# Building a nanobody interface on a DUF1801 protein, swap by swap

The target is a DUF1801 domain-containing protein from Aquimarina: MNPVETYIFEQSENKQQILTFFHDLFVNQYGLTANIKWKIPTYYGKTWVTYLNPDKKKDGIHVCFVRGNELSEKHSILKAEGRKMVKSMYVDSLDKIPYEQFIDCIKEAITLDKTVKYKAPNSKK

The starting nanobody, numbered sequentially along its chain: QVQLQESGGGLVQAGGSLRLSCAASERLLGIMFIGWFRQGPGKEREFAAAIRWISGDTYYADSVKGRFTISRDNDKNTVYLQMNSLKPDDTAVYYCAAMPYTVRYSYYDEGEYDYWGQGTQVTVSS

Modelled complex:
Amino acid sequence: MNPVETYIFEQSENKQQILTFFHDLFVNQYGLTANIKWKIPTYYGKTWVTYLNPDKKKDGIHVCFVRGNELSEKHSILKAEGRKMVKSMYVDSLDKIPYEQFIDCIKEAITLDKTVKYKAPNSKK
Amino acid sequence: QVQLQESGGGLVQAGGSLRLSCAASERLLGIMFIGWFRQGPGKEREFAAAIRWISGDTYYADSVKGRFTISRDNDKNTVYLQMNSLKPDDTAVYYCAAMPYTVRYSYYDEGEYDYWGQGTQVTVSS
């Protein structure tokens, strides 16, 4: 098994299903490259696009967009929760995923990665 | 729970064509594969075709390659099996089945599929 599959196998049964779904979507539909960084699955186009972060207490997964602050504000399923860049959606069941809204998010994030150079936020102007 | 309903079976002459449909009760987001299995008279059930729902990648048993085509319609939550150049040996009850997401899978192994339709009879006369 590759490192991401090994990581997923070590999770709870519910988390395994959710992680495997998003891994399949990111890699097999959108062609992103998967890796393990910071002890979590990370997904890349030209740069780091998204990652999957299992919740430490709850039986669900935070699906995170690294450049969430650069995505359209209309994506109401994504929450910043006090973070400057990252926005995420919490998923504890595959049945509850707002699939069409999420697809809009991932398509925009991939377009952003391809067309707009990433520049780390500068805390001073 | 996913509920599956097959349709489109019937009687057809050898060399003919049929299209089977498998309608799902809800969106197939939690489903990794939709497969078609078939059981001929006096035989064990065997794999025929599968589609990976998200990617659209398709897989076929050697006995049906080139004659059968599996496809999907995401808007209708439906999977189709187009069967061309049918032979008497294709006579069987055809079952639609769904595999939930799992880390380790074999798309051809019926034991990996948790949800099953009732089956539809296909009879190919000589």

Nothing here is measured in a lab: the structures are computed, and each effect is called from how a structure prediction model scores the interface.

## Step 1: I54Q/G111S

I54Q in CDR2 and G111S in CDR3 go in together, against the starting design as the incumbent, our word for the best design so far. The pair is strongly disfavored by the calculation, so the incumbent stays. Binder I54 lies against target F21, L25 and Q29, while G111 has no steady target contact. The model can't place the variant with confidence, so there are no new contacts to read. Q is more polar than I, which may suit F21 and L25 less well in this setting.

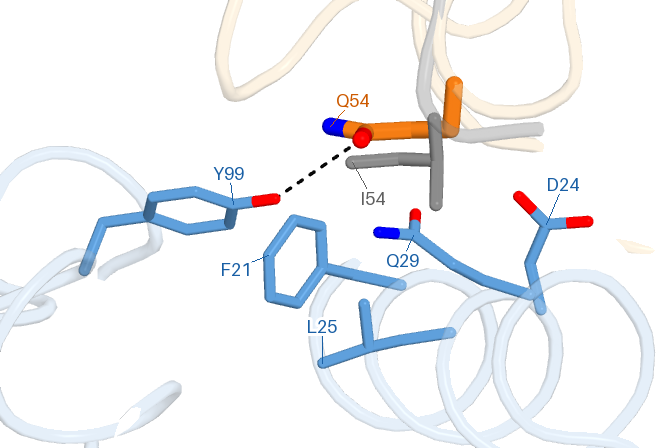
I54Q, with the old side chain in gray, the new one in orange and target residues including F21, L25 and Q29 in blue. Throughout, dashed lines are the polar contacts of just the one model drawn; the discussion ignores those that don't recur across predictions.

## Step 2: G30T/I54Q

The same I54Q swap returns, now with G30T in CDR1. Predicted binding is weaker, and the incumbent stays. Binder G30 only grazes target L94, so the incumbent has little to lose there. I54 again has the larger set of contacts, with F21, L25 and Q29. The variant's pose is uncertain. Losing the greasy I54 side chain is a plausible reason, but the two swaps aren't separated.

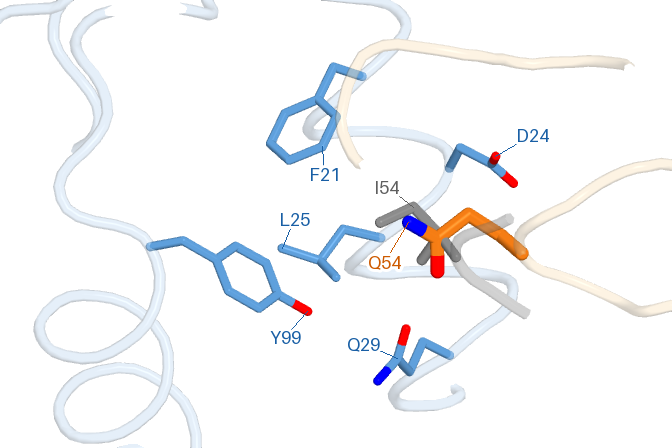
I54Q seen close up, with target residues F21, D24, L25, Q29 and Y99.

## Step 3: Y101W/R104H

Both swaps are in CDR3, and predicted binding is much reduced; the incumbent holds. Binder Y101 nestles among target T20, F21 and D24 and hydrogen-bonds to D24. R104 rests on target F9. W keeps an aromatic ring at 101 but is bulkier, so it may not fit the same space. No trustworthy pose emerges to check that, and R104H could share the blame.

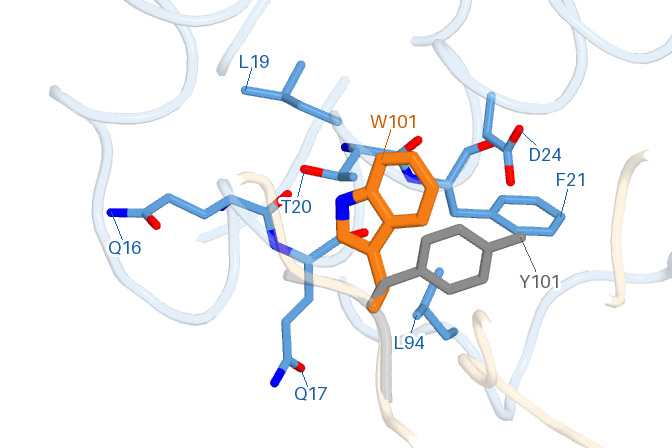
Y101W laid onto the earlier design's pose, near target T20, F21 and D24.

## Step 4: G30F/R52K

G30F in CDR1 joins R52K in CDR2. This pair is favored by the calculation, and it becomes the new incumbent. Where G30 had almost nothing, binder F30 now meets target F21, L94, I97 and Y99. K52 keeps the salt bridge that R52 made with target D24. I54 also gains D24 and N28, while L29 loses F21 and V103 loses I8. A large aromatic side chain among greasy target residues is a likely help, though the pair is only tested together.

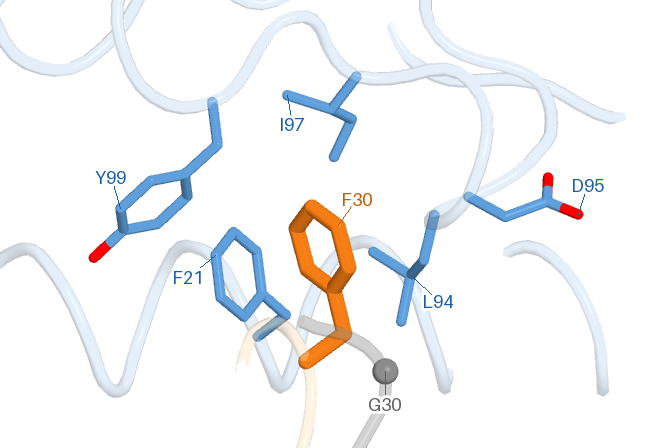
G30F beside target F21, L94, I97 and Y99.

## Step 5: R27I/L29E/F30E/Y101V

Three swaps fall in CDR1 and one in CDR3. Predicted binding is far weaker, so the F30/K52 design remains the incumbent. In it, binder R27 forms a salt bridge with target E100, L29 touches Y99, and F30 has its new greasy neighbors. Y101 contacts T20, F21, D24 and L94 and hydrogen-bonds to D24. The variant gets no reliable pose. Two acidic side chains facing a mostly greasy patch probably hurt, but four changes at once can't be ranked.

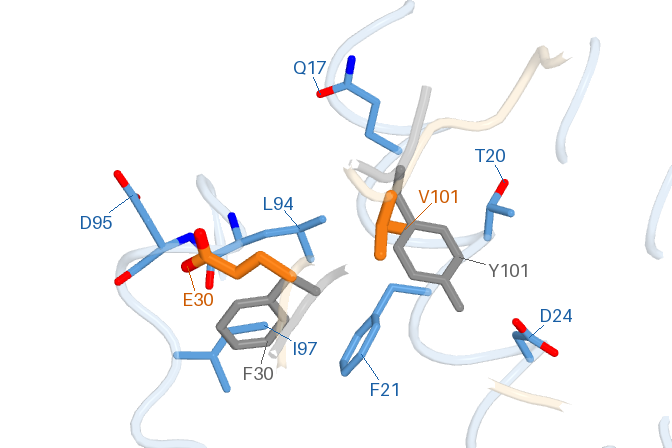
Y101V and F30E laid onto the earlier design's pose, near target F21, D24, L94 and I97.

## Step 6: I54F/Y101F

Here two contact residues, one in CDR2 and one in CDR3, both become F. The calculation strongly disfavors the result, and the incumbent stays. Binder I54 touches target F21, D24, L25, N28 and Q29. Y101 has its hydrogen bond to D24, and F lacks the hydroxyl needed to replace it. That loss may matter, but F54 is also bulkier than I54, and the model offers no dependable pose to tell them apart.

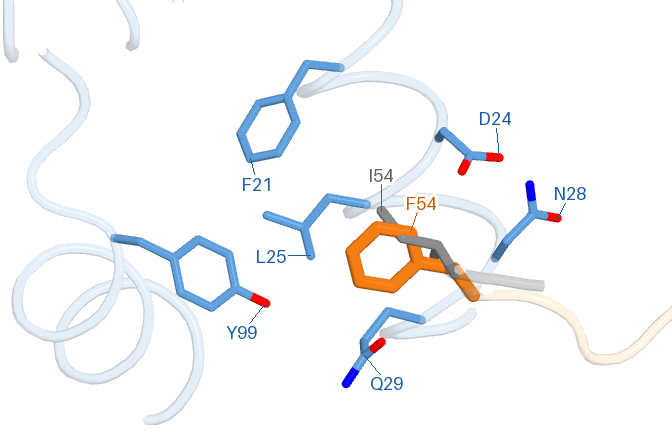
I54F close up, with target F21, D24, L25, N28 and Q29.

## Step 7: L29I/V103M

L29I in CDR1 is a subtle change of shape; V103M in CDR3 adds length. Predicted binding is improved, and the pair becomes the incumbent. Binder I29 touches target F21 as well as Y99, which L29 already met. V103 sits on E13 and Q16, whereas M103 meets E5, I8, F9 and Q16. Only S55 gives something up, its contact with N28. The longer, greasy M side chain can plausibly reach more of the target, though I29 may contribute too.

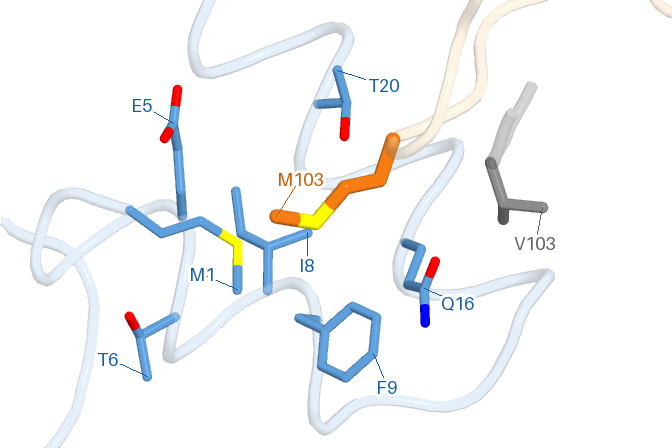
V103M close up, with target E5, I8, F9 and Q16.

## Step 8: Y101H/M103S

Two CDR3 contact residues change together. Predicted binding drops sharply, and the incumbent keeps its place. Binder Y101 still lies against target T20, F21 and D24, with its hydrogen bond to D24, and M103 covers E5, I8, F9 and Q16. S is small and polar, so it can't offer the same greasy surface to I8 and F9. That is a reasonable suspicion, not a proof, since H101 changes at the same time and the pose is unsettled.

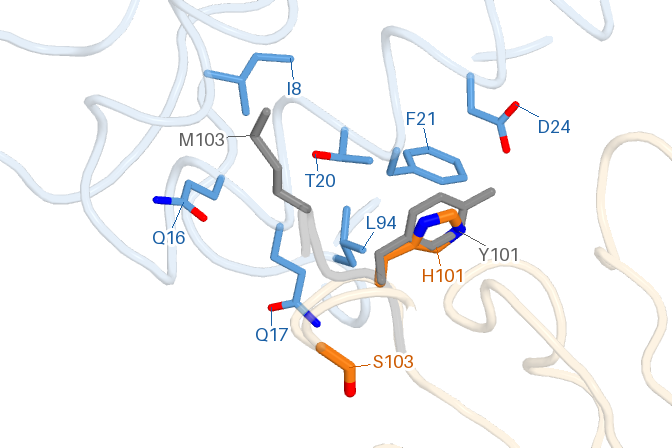
Y101H and M103S laid onto the earlier design's pose, near target I8, Q16, F21 and D24.

## Step 9: F30T/I31L/K52R/I54Q

Two swaps in CDR1 meet two in CDR2. Predicted binding is much stronger, and this design takes over as the incumbent. Binder F30 gives up target F21, I97 and Y99; T30 keeps L94 and adds D95. R52 holds the salt bridge with D24, and residue 31 has no steady contact before or after. Q54 stays against F21, D24, L25 and Q29, and its side chain hydrogen-bonds to the backbone of F21 and L25.

The whole pose shifts. R27 trades its salt bridge with E100 for hydrogen bonds with D95, and Y101 loses its contact and hydrogen bond with D24. T30 and Q54 also appear together in step 2, where they lose, but without I29, L31 and M103. The surroundings therefore seem to matter, and no single swap earns the credit.

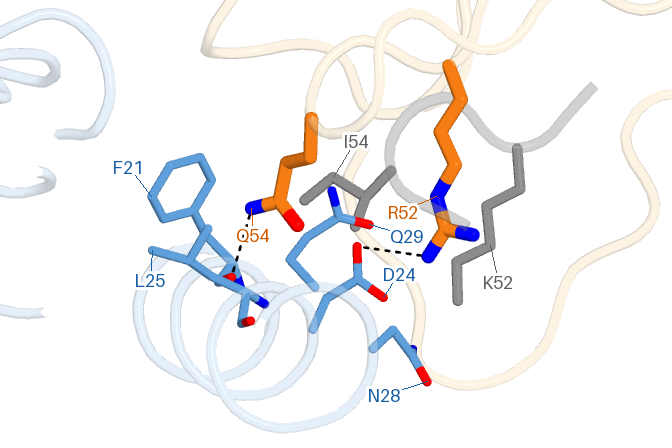
I54Q and K52R close up, with target F21, D24, L25 and Q29.

## Step 10: I29V/R52T/S55H/Y101R

This set touches all three binding loops. It is heavily disfavored by the calculation, and the incumbent stays. Binder I29 meets target F21, I97 and Y99, R52 pairs with D24, and S55 just brushes Q29. Y101 now lies against T20, F21 and L94, while its backbone hydrogen-bonds to Q17. T52 has no charge to pair with D24, a likely cost. The pose is unclear, and the other three swaps remain possible culprits.

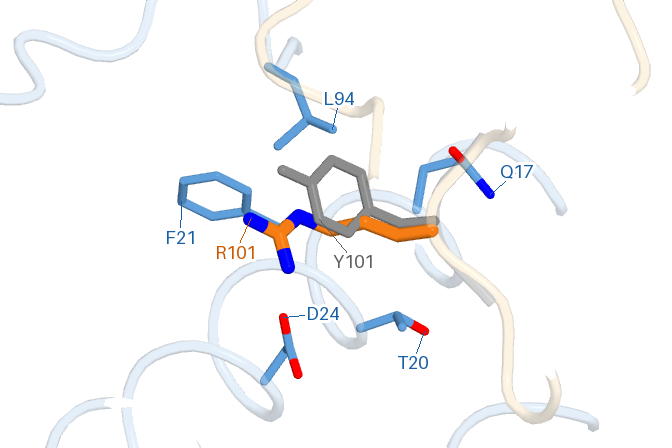
Y101R laid onto the earlier design's pose, near target Q17, T20, F21 and L94.

## Step 11: E26H/R52N

One swap is in CDR1, the other in CDR2. Predicted binding is far weaker, and the incumbent survives. Binder E26 sits near target D95, negative beside negative, so removing its charge looks harmless on paper. R52, by contrast, has a salt bridge with D24 that neutral N can't replace. That makes R52N the likelier problem, but the swaps aren't tested apart and the variant's pose can't be trusted.

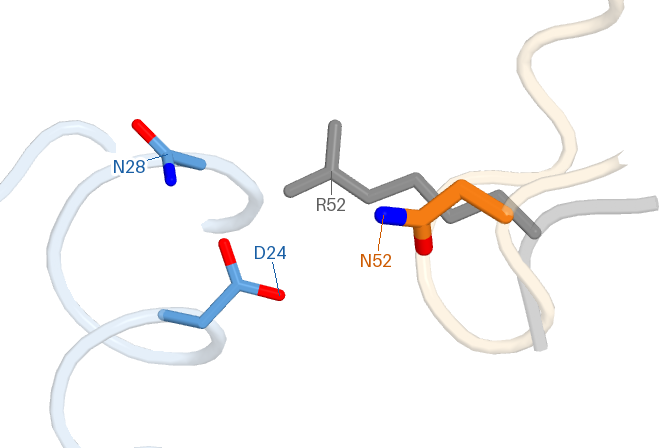
R52N close up, with target D24 and N28.

## Step 12: W53Q/P100G

W53Q is in CDR2 and P100G in CDR3. Predicted binding is essentially unchanged, so the incumbent is kept. Binder W53 lies against target F21 and Y99, while Q53 finds no steady partner. I29 also loses I97. Residue 100 only skims Q17, before and after. Perhaps the broad W53 surface adds little here, though a small gain from G100 could be hiding a small loss.

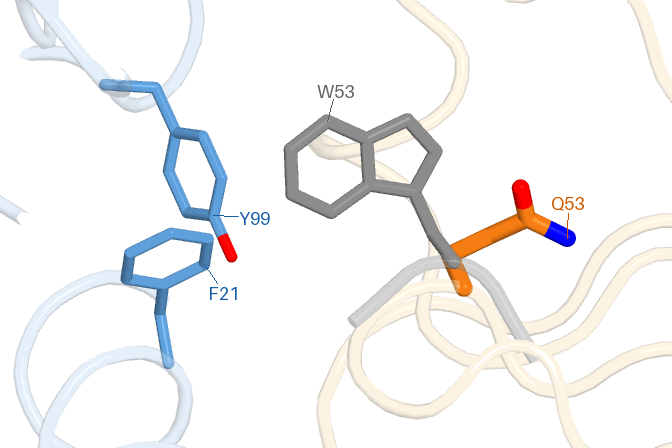
W53Q close up, with target F21 and Y99.

## Step 13: R27P/R52K/S55Y/R104L

Again the swaps span all three loops. The calculation disfavors them by a wide margin, and the incumbent stays. Binder R27 hydrogen-bonds to target D95 through its backbone, and to the backbone of D95 and I97 through its side chain. R104 has a salt bridge with E5, R52 has one with D24, and S55 is marginal. P27 and L104 can't replace those polar side-chain contacts, which probably hurts. K52 could still carry the right charge, but no firm pose shows whether it does.

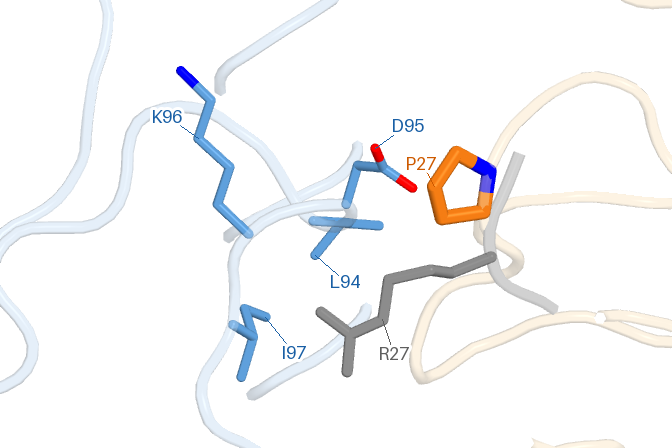
R27P laid onto the earlier design's pose, near target L94, D95 and I97.

## Step 14: R27L/I29R/Y101S/T102V

Two CDR1 swaps join two in CDR3. Predicted binding is greatly reduced, and the incumbent holds. Binder R27 has its hydrogen bonds around target D95 and I97, I29 sits among F21, I97 and Y99, and Y101 covers T20, F21 and L94. T102 has only a glancing contact with T20. A charged R29 is a poor match for greasy neighbors, and S101 is much smaller than Y. Either could contribute; the uncertain pose doesn't say which.

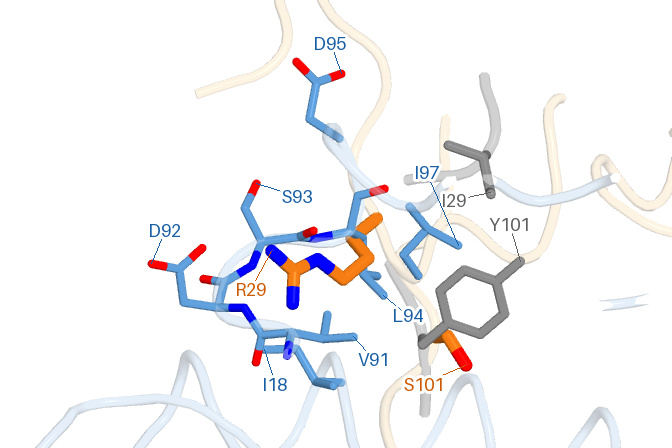
Y101S and I29R laid onto the earlier design's pose, near target L94, D95 and I97.

## Step 15: R27D/Y101N

One swap is in CDR1 and one in CDR3. Predicted binding is much weaker, and the incumbent remains in place. Binder R27 sits on target D95, so D27 would put two negative charges near each other. N101 also lacks the aromatic ring that Y101 lays against T20, F21 and L94. Both are plausible costs, with no confident model to separate them.

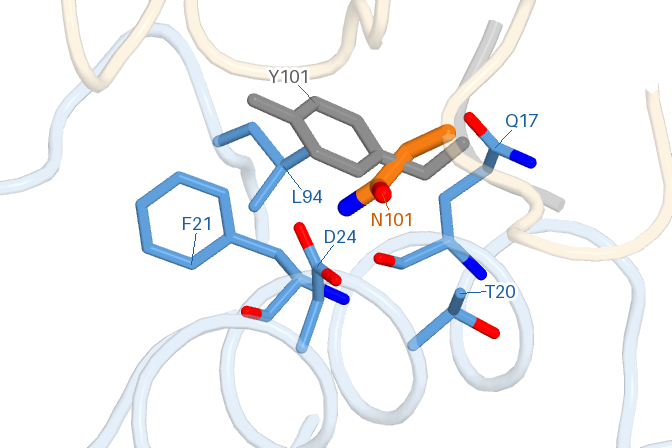
Y101N laid onto the earlier design's pose, near target Q17, T20, F21 and L94.

## The final design

The best design overall is the one from step 9, with predicted binding far stronger than the start. It carries L29I, G30T, I31L, I54Q and V103M, with R back at 52: QVQLQESGGGLVQAGGSLRLSCAASERLITLMFIGWFRQGPGKEREFAAAIRWQSGDTYYADSVKGRFTISRDNDKNTVYLQMNSLKPDDTAVYYCAAMPYTMRYSYYDEGEYDYWGQGTQVTVSS

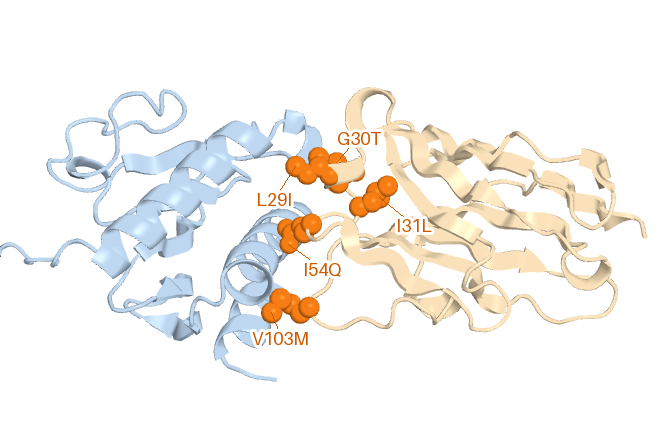
The whole final complex, with the target in pale blue, the binder in pale orange and the side chains that differ from the start as orange spheres.

## What this target wants from a binder

The predictions favor three linked patches. Around target F21, L94, I97 and Y99, they favor a greasy, uncharged side chain at binder 29, with I in the final design. Position 30 depends on its surroundings: F and later T both appear in favored sets, while E appears in a disfavored one.

Near D24, position 52 wants positive charge. R and K both form the salt bridge, and the sets that bring in neutral T or N fail. Position 54 is less simple: Q fails twice early on, then works in the final setting, where it hydrogen-bonds to the backbone of F21 and L25.

In CDR3, Y101 is the residue to leave alone. W, V, F, H, R, S and N all arrive in strongly disfavored sets, though never by themselves. M at 103 offers a long, greasy side chain to E5 and I8, and R104 pairs with E5.

R27 suits the D95 region, and sets replacing it with I, P, L or D all lose. W53 looks more open to change. What to avoid is acidic side chains facing D95 or the greasy patch, and the loss of positive charge opposite D24. Most of these lessons come from combined swaps, so single changes at 27, 52 and 101 would be the clearest next test.